# Side-chain swaps in a nanobody modeled against the Miro domain of mitochondrial Rho GTPase 1

The target was the Miro domain of human mitochondrial Rho GTPase 1.

Target sequence: KKDVRILLVGEPRVGKTSLIMSLVSEEFPEEVPPRAEEITIPADVTPERVPTHIVDYSEAEQSDEQLHQEISQANVICIVYAVNNKHSIDKVTSRWIPLINERTDKDSRLPLILVGNKSDLVEYSSMETILPIMNQYTEIETCVECSAKNLKNISELFYYAQKAVLH

Starting nanobody (numbered sequentially, not by an antibody scheme): QVQLVESGGGLVQAGGSLRLSCAASGFTNGVRDMAWFRRAPGKEREFVAYIIGSGGITEYTDSVKGRFTISRDHAKNTVSLQMNSLRPEDTAVYYCAKLLYGGGIFSYYWGQGTRVTVSA

Modelled complex:
Amino acid sequence: KKDVRILLVGEPRVGKTSLIMSLVSEEFPEEVPPRAEEITIPADVTPERVPTHIVDYSEAEQSDEQLHQEISQANVICIVYAVNNKHSIDKVTSRWIPLINERTDKDSRLPLILVGNKSDLVEYSSMETILPIMNQYTEIETCVECSAKNLKNISELFYYAQKAVLH
Amino acid sequence: QVQLVESGGGLVQAGGSLRLSCAASGFTNGVRDMAWFRRAPGKEREFVAYIIGSGGITEYTDSVKGRFTISRDHAKNTVSLQMNSLRPEDTAVYYCAKLLYGGGIFSYYWGQGTRVTVSA
């Protein structure tokens, strides 16, 4: 048995911390801290009886060394972008995937999940942009489009993250 | 004040059906992430089914797959468990549960339970 440690990363202002806080409060938060506290889902709460930890990365509060440590400890990494922000999407391939791959053993399996937040702000899906990226990087298990504002696909994200580790 | 109240239990013959209902009150976001557990005599409480998220992802323990269906009604703040093809092994007290967060950790808030007895 192993714990499931879910690390969320992404560019500033993609709504990553709001997304995490909406899970725990079941409401869209009016104010968010620079970093969400680590969240524990105990073994007896999950069907697989495996403890789950949700960890927020904060560029404002954590050094590069702390980020590298969190990457090395993660069992799955959620890379958050904003659907309405092209720069944040570009950073998935230009920054986050390379940084993660540099810090992980090529022979070990570290699943990645792409998370498109702020889907409520646009009339389109990011999927046309994301599909080529998913085809290029086999470590990407899936992509989930979410809205912290509308509470869309919030619990589902963490369900999929857990399954990516345990399946 | 939060409350979960189960109903619909009773005595039924093997092969029969029952529909359990759970009324939730006092919860800010209603019945979004809900579960059913059961406790058979002399045994520990075991997972039966859950329904989570805005899209309603469902999971079931293997012994009830294909026979039980979990559903919810956001307008009425209820979650239900339709139990078909009941077997004597399904005899238990069934508990509705809501996942709550506090103090850095998720835990279940439990209802009082409703008794289901399946006779041979």

All structures and changes in binding were predicted by computation, and none was measured in the laboratory.

## Round 1: I52K + I105S

The I52K + I105S variant was predicted to fall far short of its parent, the starting design. In the parent, I52 in CDR2 rested against target Y159, and I105 in CDR3 against target T40 and P42. The variant could not be placed reliably. Putting a charge beside the aromatic ring and shortening the CDR3 side chain may each have cost nonpolar contact.

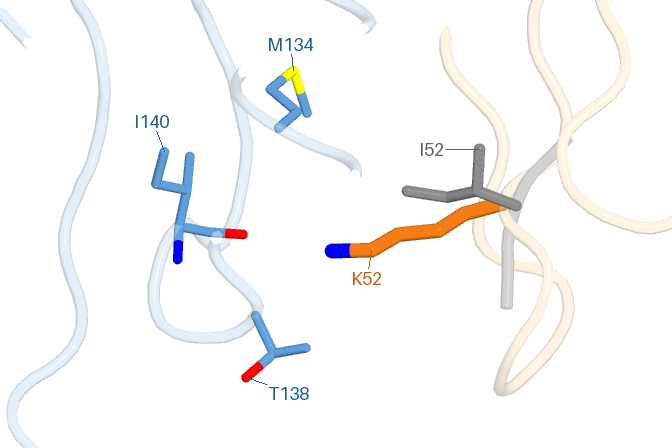
I52K, with the parent laid onto the new pose, showing the old side chain in gray, the new one in orange and target M134, T138 and I140 in blue. These views use one predicted model apiece and draw its polar contacts as dashes; the text goes by what most predictions agree on, which may be fewer bonds.

## Round 2: G53L + I57V

When G53L + I57V was modeled, the complex was greatly destabilized, and no dependable pose emerged. In the parent's CDR2, G53 grazed target S155 and E156, while I57 lay across target E156, Y159 and Y160. Leucine may have been too large for the glycine site, and valine too short to span that helical patch.

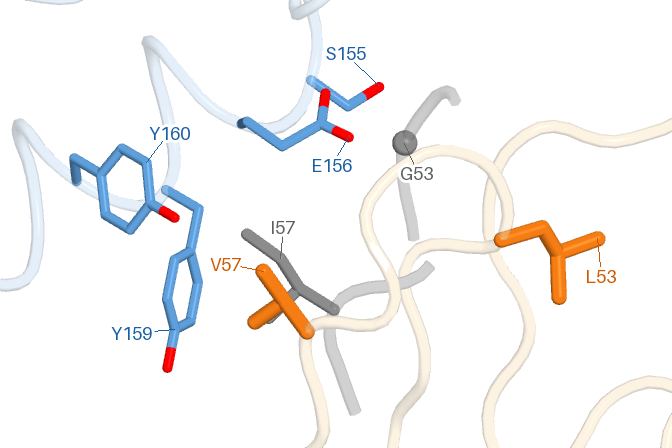
G53L + I57V with target S155, E156, Y159 and Y160.

## Round 3: I57T + I105R

Carrying I57T + I105R, the binder was predicted to attach less firmly. T57 still met target Y159 but no longer reached E156 or Y160, and binder E59 lost its salt bridge to target K163. R105 preserved the packing against target T40 and P42, making the smaller, more polar threonine the likelier cause.

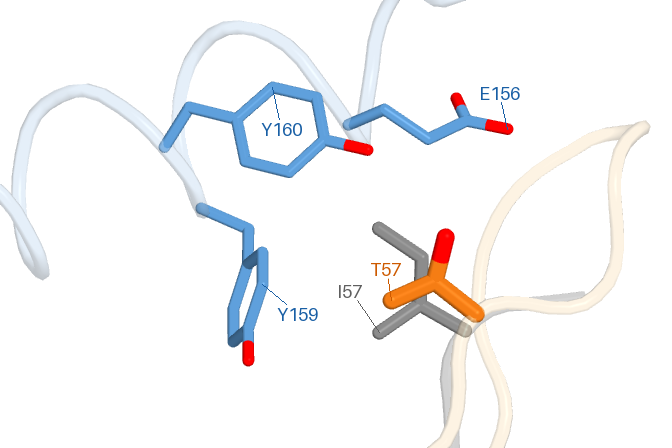
I57T with target E156, Y159 and Y160.

## Round 4: D33N + I105R + S107G

D33N + I105R + S107G underperformed the parent in the prediction. N33 in CDR1 kept the hydrogen bond to target S155, R105 kept its packing, and G107 skimmed target V45 as serine had. However, binder S54 and G104 lost their hydrogen bonds to the backbones of target N153 and T40, respectively. An extra glycine may have loosened CDR3, although that swap was not tested alone.

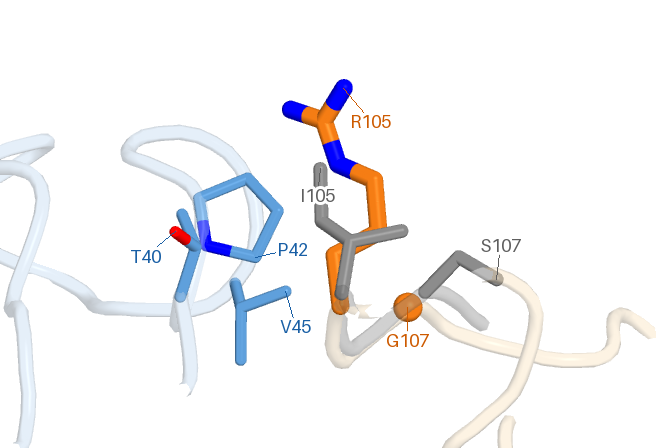
I105R + S107G with target T40, P42 and V45.

## Round 5: N29H + G53N + E59Y

Modeling N29H + G53N + E59Y gave a much less stable complex with no trustworthy pose. In the parent, N29 in CDR1 touched target E26, while E59 in CDR2 hydrogen-bonded to target Y159 and paired with target K163. Tyrosine could not supply that salt bridge, and asparagine may have crowded the G53 site.

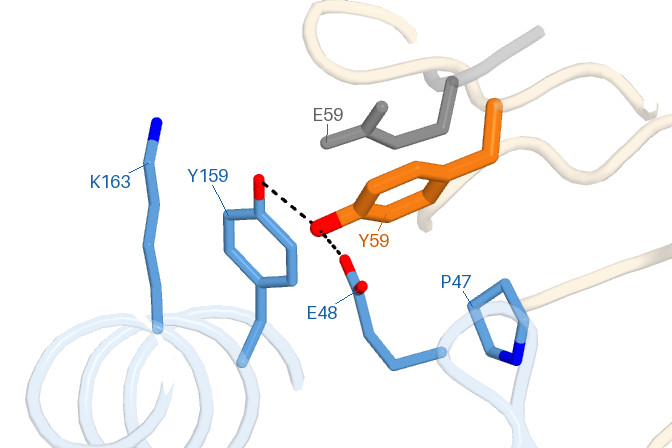
E59Y with target P47, E48, Y159 and K163.

## Round 6: I105R + Y108W

With I105R + Y108W, the binder was expected to attach more firmly, and it became the parent. R105 lay against target T40 and P42, as isoleucine had. W108, also in CDR3, reproduced tyrosine's packing and backbone hydrogen bond at target V45, while binder L99 lost contact with that valine. These contacts did not explain the gain, though the larger indole ring may have covered the valine better.

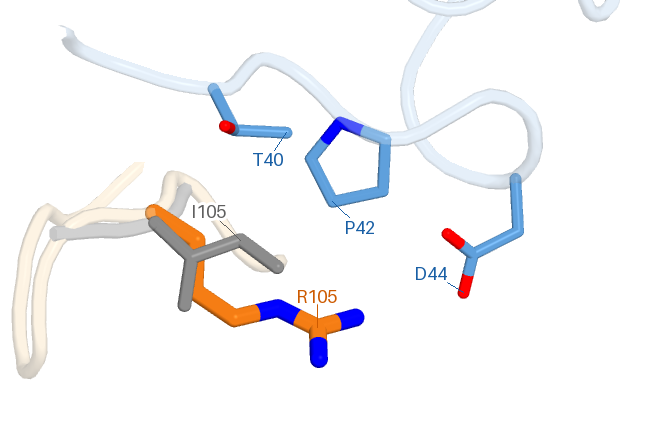
I105R with target T40, P42 and D44.

## Round 7: I52K + G53Y

I52K + G53Y was computed to perform far worse than the new parent, and its placement was uncertain. Lysine again replaced the isoleucine that met target Y159, and a bulky ring replaced the glycine beside target S155 and E156. Together with rounds 1 and 2, this suggested that this part of CDR2 tolerated charge or bulk poorly.

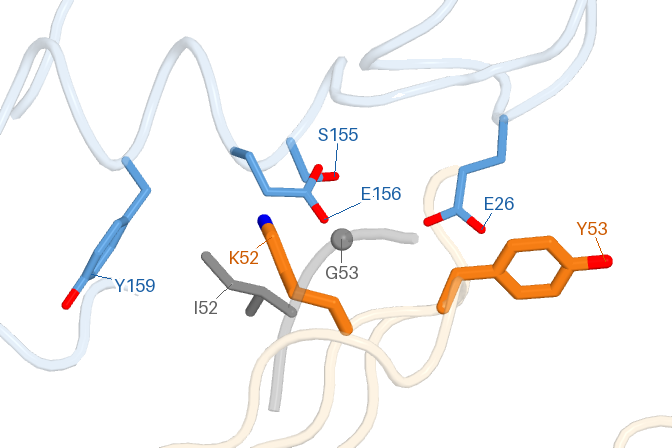
I52K + G53Y with target E26, S155, E156 and Y159.

## Round 8: D33N + S54K + I57M

When D33N + S54K + I57M was modeled, the complex was strongly destabilized. S54 in CDR2 had hydrogen-bonded to target N153 and E156, whereas K54 reached target N150 and L151. M57 lost contact with target Y160, and N33 bonded to target E26 in place of S155. Binder I52, G55 and E59 also lost interactions with target E156 or Y159, suggesting that CDR2 had shifted on the helix.

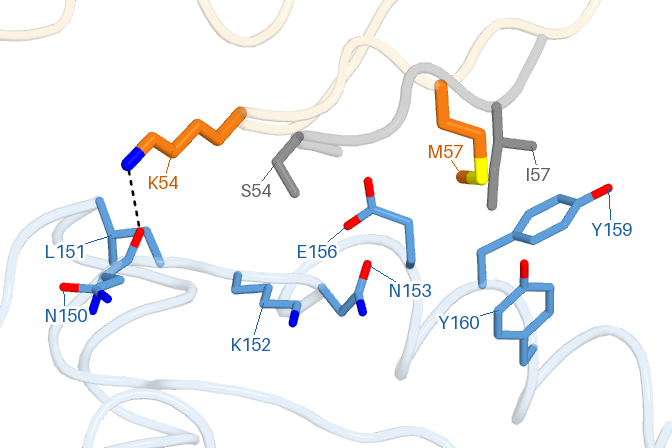
S54K + I57M with target N150, L151, N153, E156, Y159 and Y160.

## Round 9: L100R + W108Y

Carrying L100R + W108Y, the binder was predicted to hold the target far less firmly. L100 in CDR3 had only brushed target E26, and R100 found no stable partner. Y108 kept the contacts with target V45, but binder F47 and Y50 both lost target P47. The arginine may therefore have acted indirectly by altering how the binder sat, although its effect was not separated from the reversion.

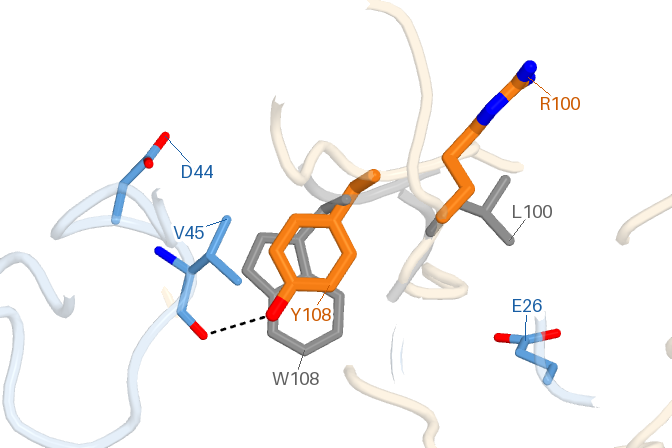
L100R + W108Y with target E26, D44 and V45.

## Round 10: S54N + W108Y

S54N + W108Y was predicted to underperform the parent. N54 retained its backbone hydrogen bond to target E156 but lost serine's side-chain bonds to target N153 and E156. Y108 still engaged target V45, while binder G104 lost its bond to target T40. The decline was consistent with a preference for W108, but either swap could have contributed.

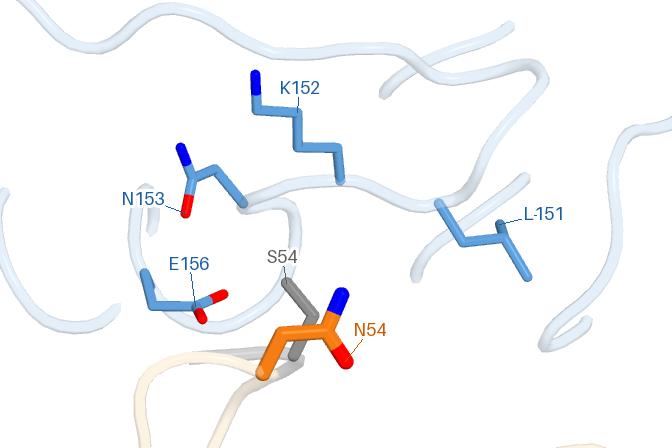
S54N with target L151, K152, N153 and E156.

## Round 11: G30S + D33N + Y50F

G30S + D33N + Y50F slightly stabilized the modeled complex, and all three swaps were carried forward. Binder position 30 in CDR1 made no lasting contact before or after. N33 kept the hydrogen bond to target S155 while removing a negative charge near target E26. F50 in CDR2 met target Y159 as well as P47, and binder R32 gained a bond to the backbone of target L151. Reduced repulsion and better nonpolar packing were both plausible contributors.

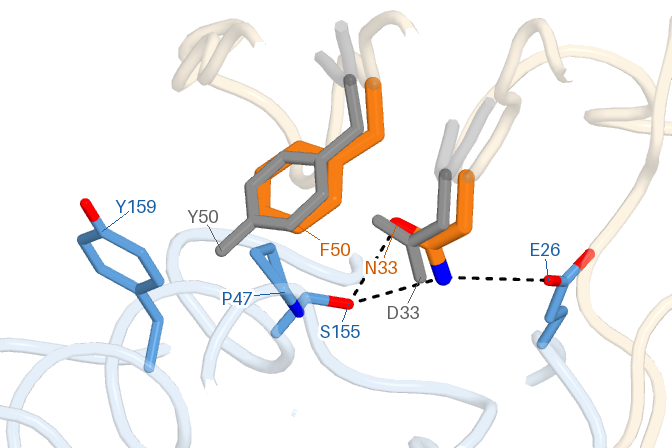
D33N + Y50F with target E26, P47, S155 and Y159.

## Round 12: S54D + S107Y

With S54D + S107Y, the binder was predicted to attach slightly more firmly, and it became the parent. Of serine's hydrogen bonds, D54 kept only the one from its backbone to target E156. Y107, like the serine before it, just grazed target V45. The contacts left this small gain unexplained.

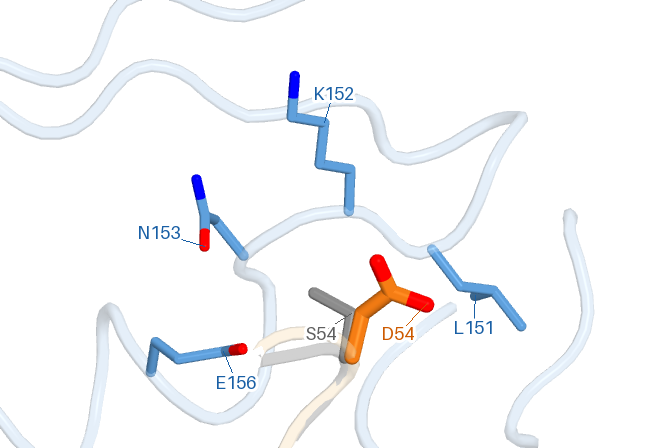
S54D with target L151, K152, N153 and E156.

## Round 13: D54S + R105F

D54S + R105F roughly matched the parent in the prediction and was not adopted. S54 recovered its side-chain bonds to target N153 and E156, and F105 took over arginine's packing against target T40 and P42. Binder N33 lost a hydrogen bond to target E26. Either both swaps were nearly neutral or their effects canceled.

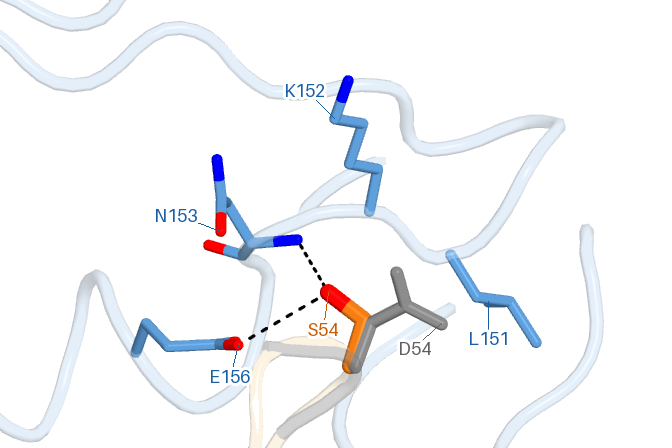
D54S with target L151, K152, N153 and E156.

## Round 14: R32G + N33Y + I57T

When R32G + N33Y + I57T was modeled, the complex was severely destabilized and lacked a reliable pose. In the parent's CDR1, R32 leaned on target L151 and bonded to its backbone, while N33 bonded to target E26 and S155. Glycine removed the former side chain, and tyrosine probably overfilled the latter site. I57T may also have reduced helix coverage, as in round 3.

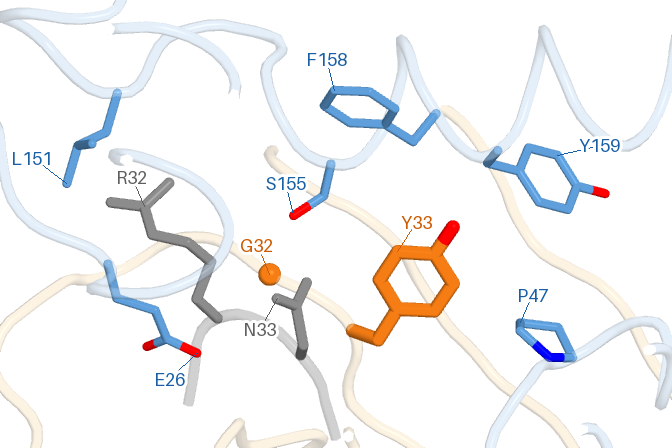
R32G + N33Y with target E26, P47, L151, S155, F158 and Y159.

## Round 15: N33L + I52Y

Carrying N33L + I52Y, the binder was expected to attach much less firmly, and its position was unresolved. Leucine was close to asparagine in size but could not form the side-chain hydrogen bonds to target E26 and S155. Tyrosine may have been too bulky where I52 had fitted against target Y159.

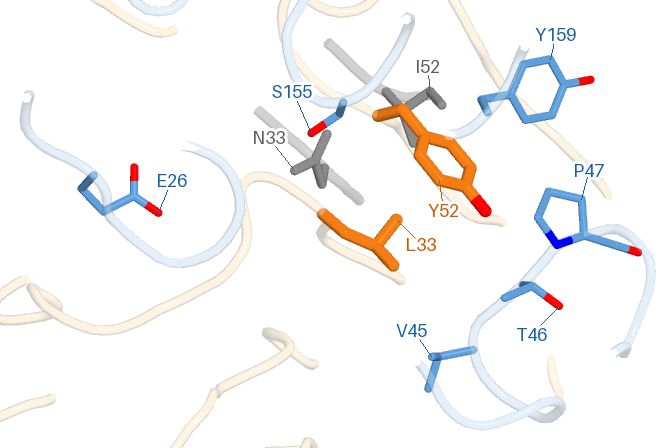
N33L + I52Y with target E26, V45, T46, P47, S155 and Y159.

## Round 16: D54N + E59R + W108N

D54N + E59R + W108N fell far below the parent in the prediction, with no credible pose. Arginine reversed the charge that had paired with target K163, and N108 removed the ring covering target V45. Both seemed more disruptive than D54N, since the parent's D54 bonded to target E156 only through its backbone.

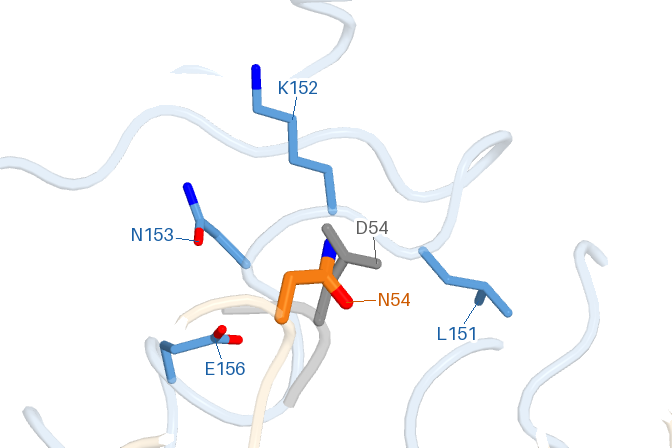
D54N with target L151, K152, N153 and E156.

## Round 17: R32G + N33Y + W108L

R32G + N33Y + W108L greatly destabilized the modeled complex, leaving its geometry in doubt. The CDR1 side chains that had engaged target L151, E26 and S155 were again replaced, and leucine lacked tryptophan's hydrogen-bond donor for the backbone of target V45. The resemblance to round 14 cast suspicion on the shared CDR1 pair without singling out either swap.

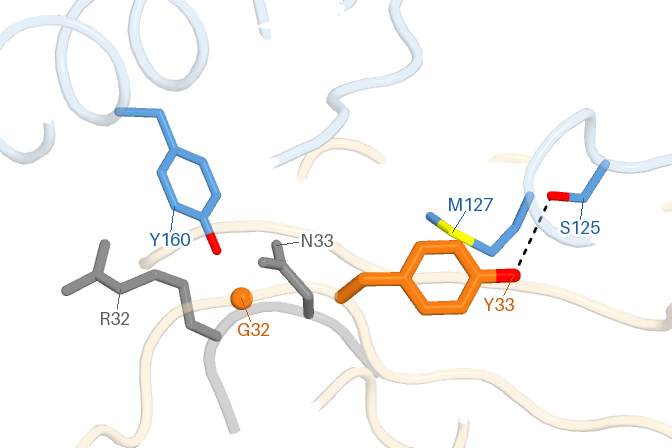
R32G + N33Y, with the parent laid onto the new pose, and target S125, M127 and Y160.

## Round 18: N33Q + E59Y

With N33Q + E59Y, predicted attachment was far weaker. Q33 kept the hydrogen bond to target S155 but lost the one to E26. Y59 settled against target P47, giving up glutamate's hydrogen bond to target Y159 and salt bridge to K163. Binder F50 also lost target Y159, and W108 moved its hydrogen bond from target V45 to D44. A new salt bridge between binder D54 and target K152 apparently did not compensate.

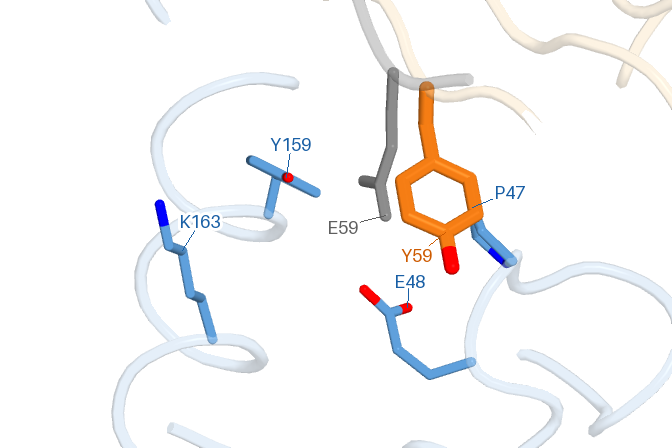
E59Y with target P47, E48, Y159 and K163.

## The final design

The best design arose in round 12 and carried G30S + D33N + Y50F + S54D + I105R + S107Y + Y108W. It was predicted to bind far better than the starting nanobody, and its interface was modeled with confidence.

Final sequence: QVQLVESGGGLVQAGGSLRLSCAASGFTNSVRNMAWFRRAPGKEREFVAFIIGDGGITEYTDSVKGRFTISRDHAKNTVSLQMNSLRPEDTAVYYCAKLLYGGGRFYWYWGQGTRVTVSA

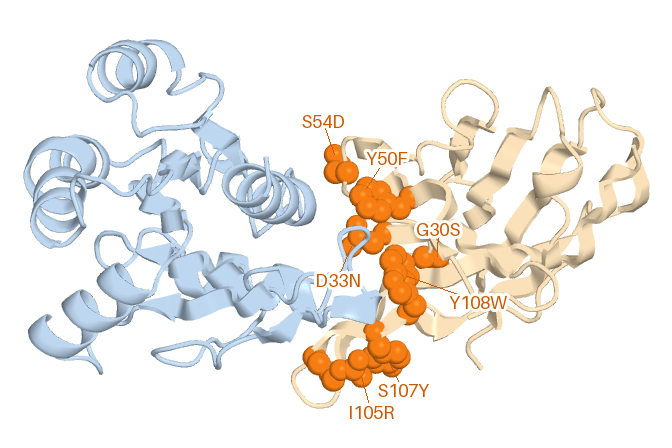
The whole final complex, with the target in pale blue, the binder in pale orange and side chains that differ from the start as orange spheres.

## What the predictions favored

Because swaps were always combined, preferences at single positions remained inferences. Against the target helix bearing E156, Y159, Y160 and K163, the predictions favored a CDR2 with isoleucine at 52 and 57, glycine at 53 and glutamate at 59. Binder F47 and F50 supplied aromatic packing at target P47, and position 54 accepted serine or aspartate. In CDR1, the favored arrangement had R32 reaching target L151 and a compact hydrogen-bonding residue at 33, asparagine in the best design, engaging target E26 and S155.

In CDR3, the predictions favored an aromatic hydrogen-bond donor at 108, probably tryptophan, against target V45. Isoleucine, arginine and phenylalanine at 105 all covered target T40 and P42, suggesting that bulk mattered more there than charge. Several other contacts were never varied: binder K98 paired with target E26, binder Y101 and F106 covered the nonpolar patch around target V24 and I39, and the backbones of binder G104 and F106 bonded to target T40.

The predictions disfavored designs with a side chain added at binder position 53, lysine or tyrosine at 52, a larger or nonpolar residue at 33, arginine at 100, or the loss of R32, I57, E59 or the ring at 108.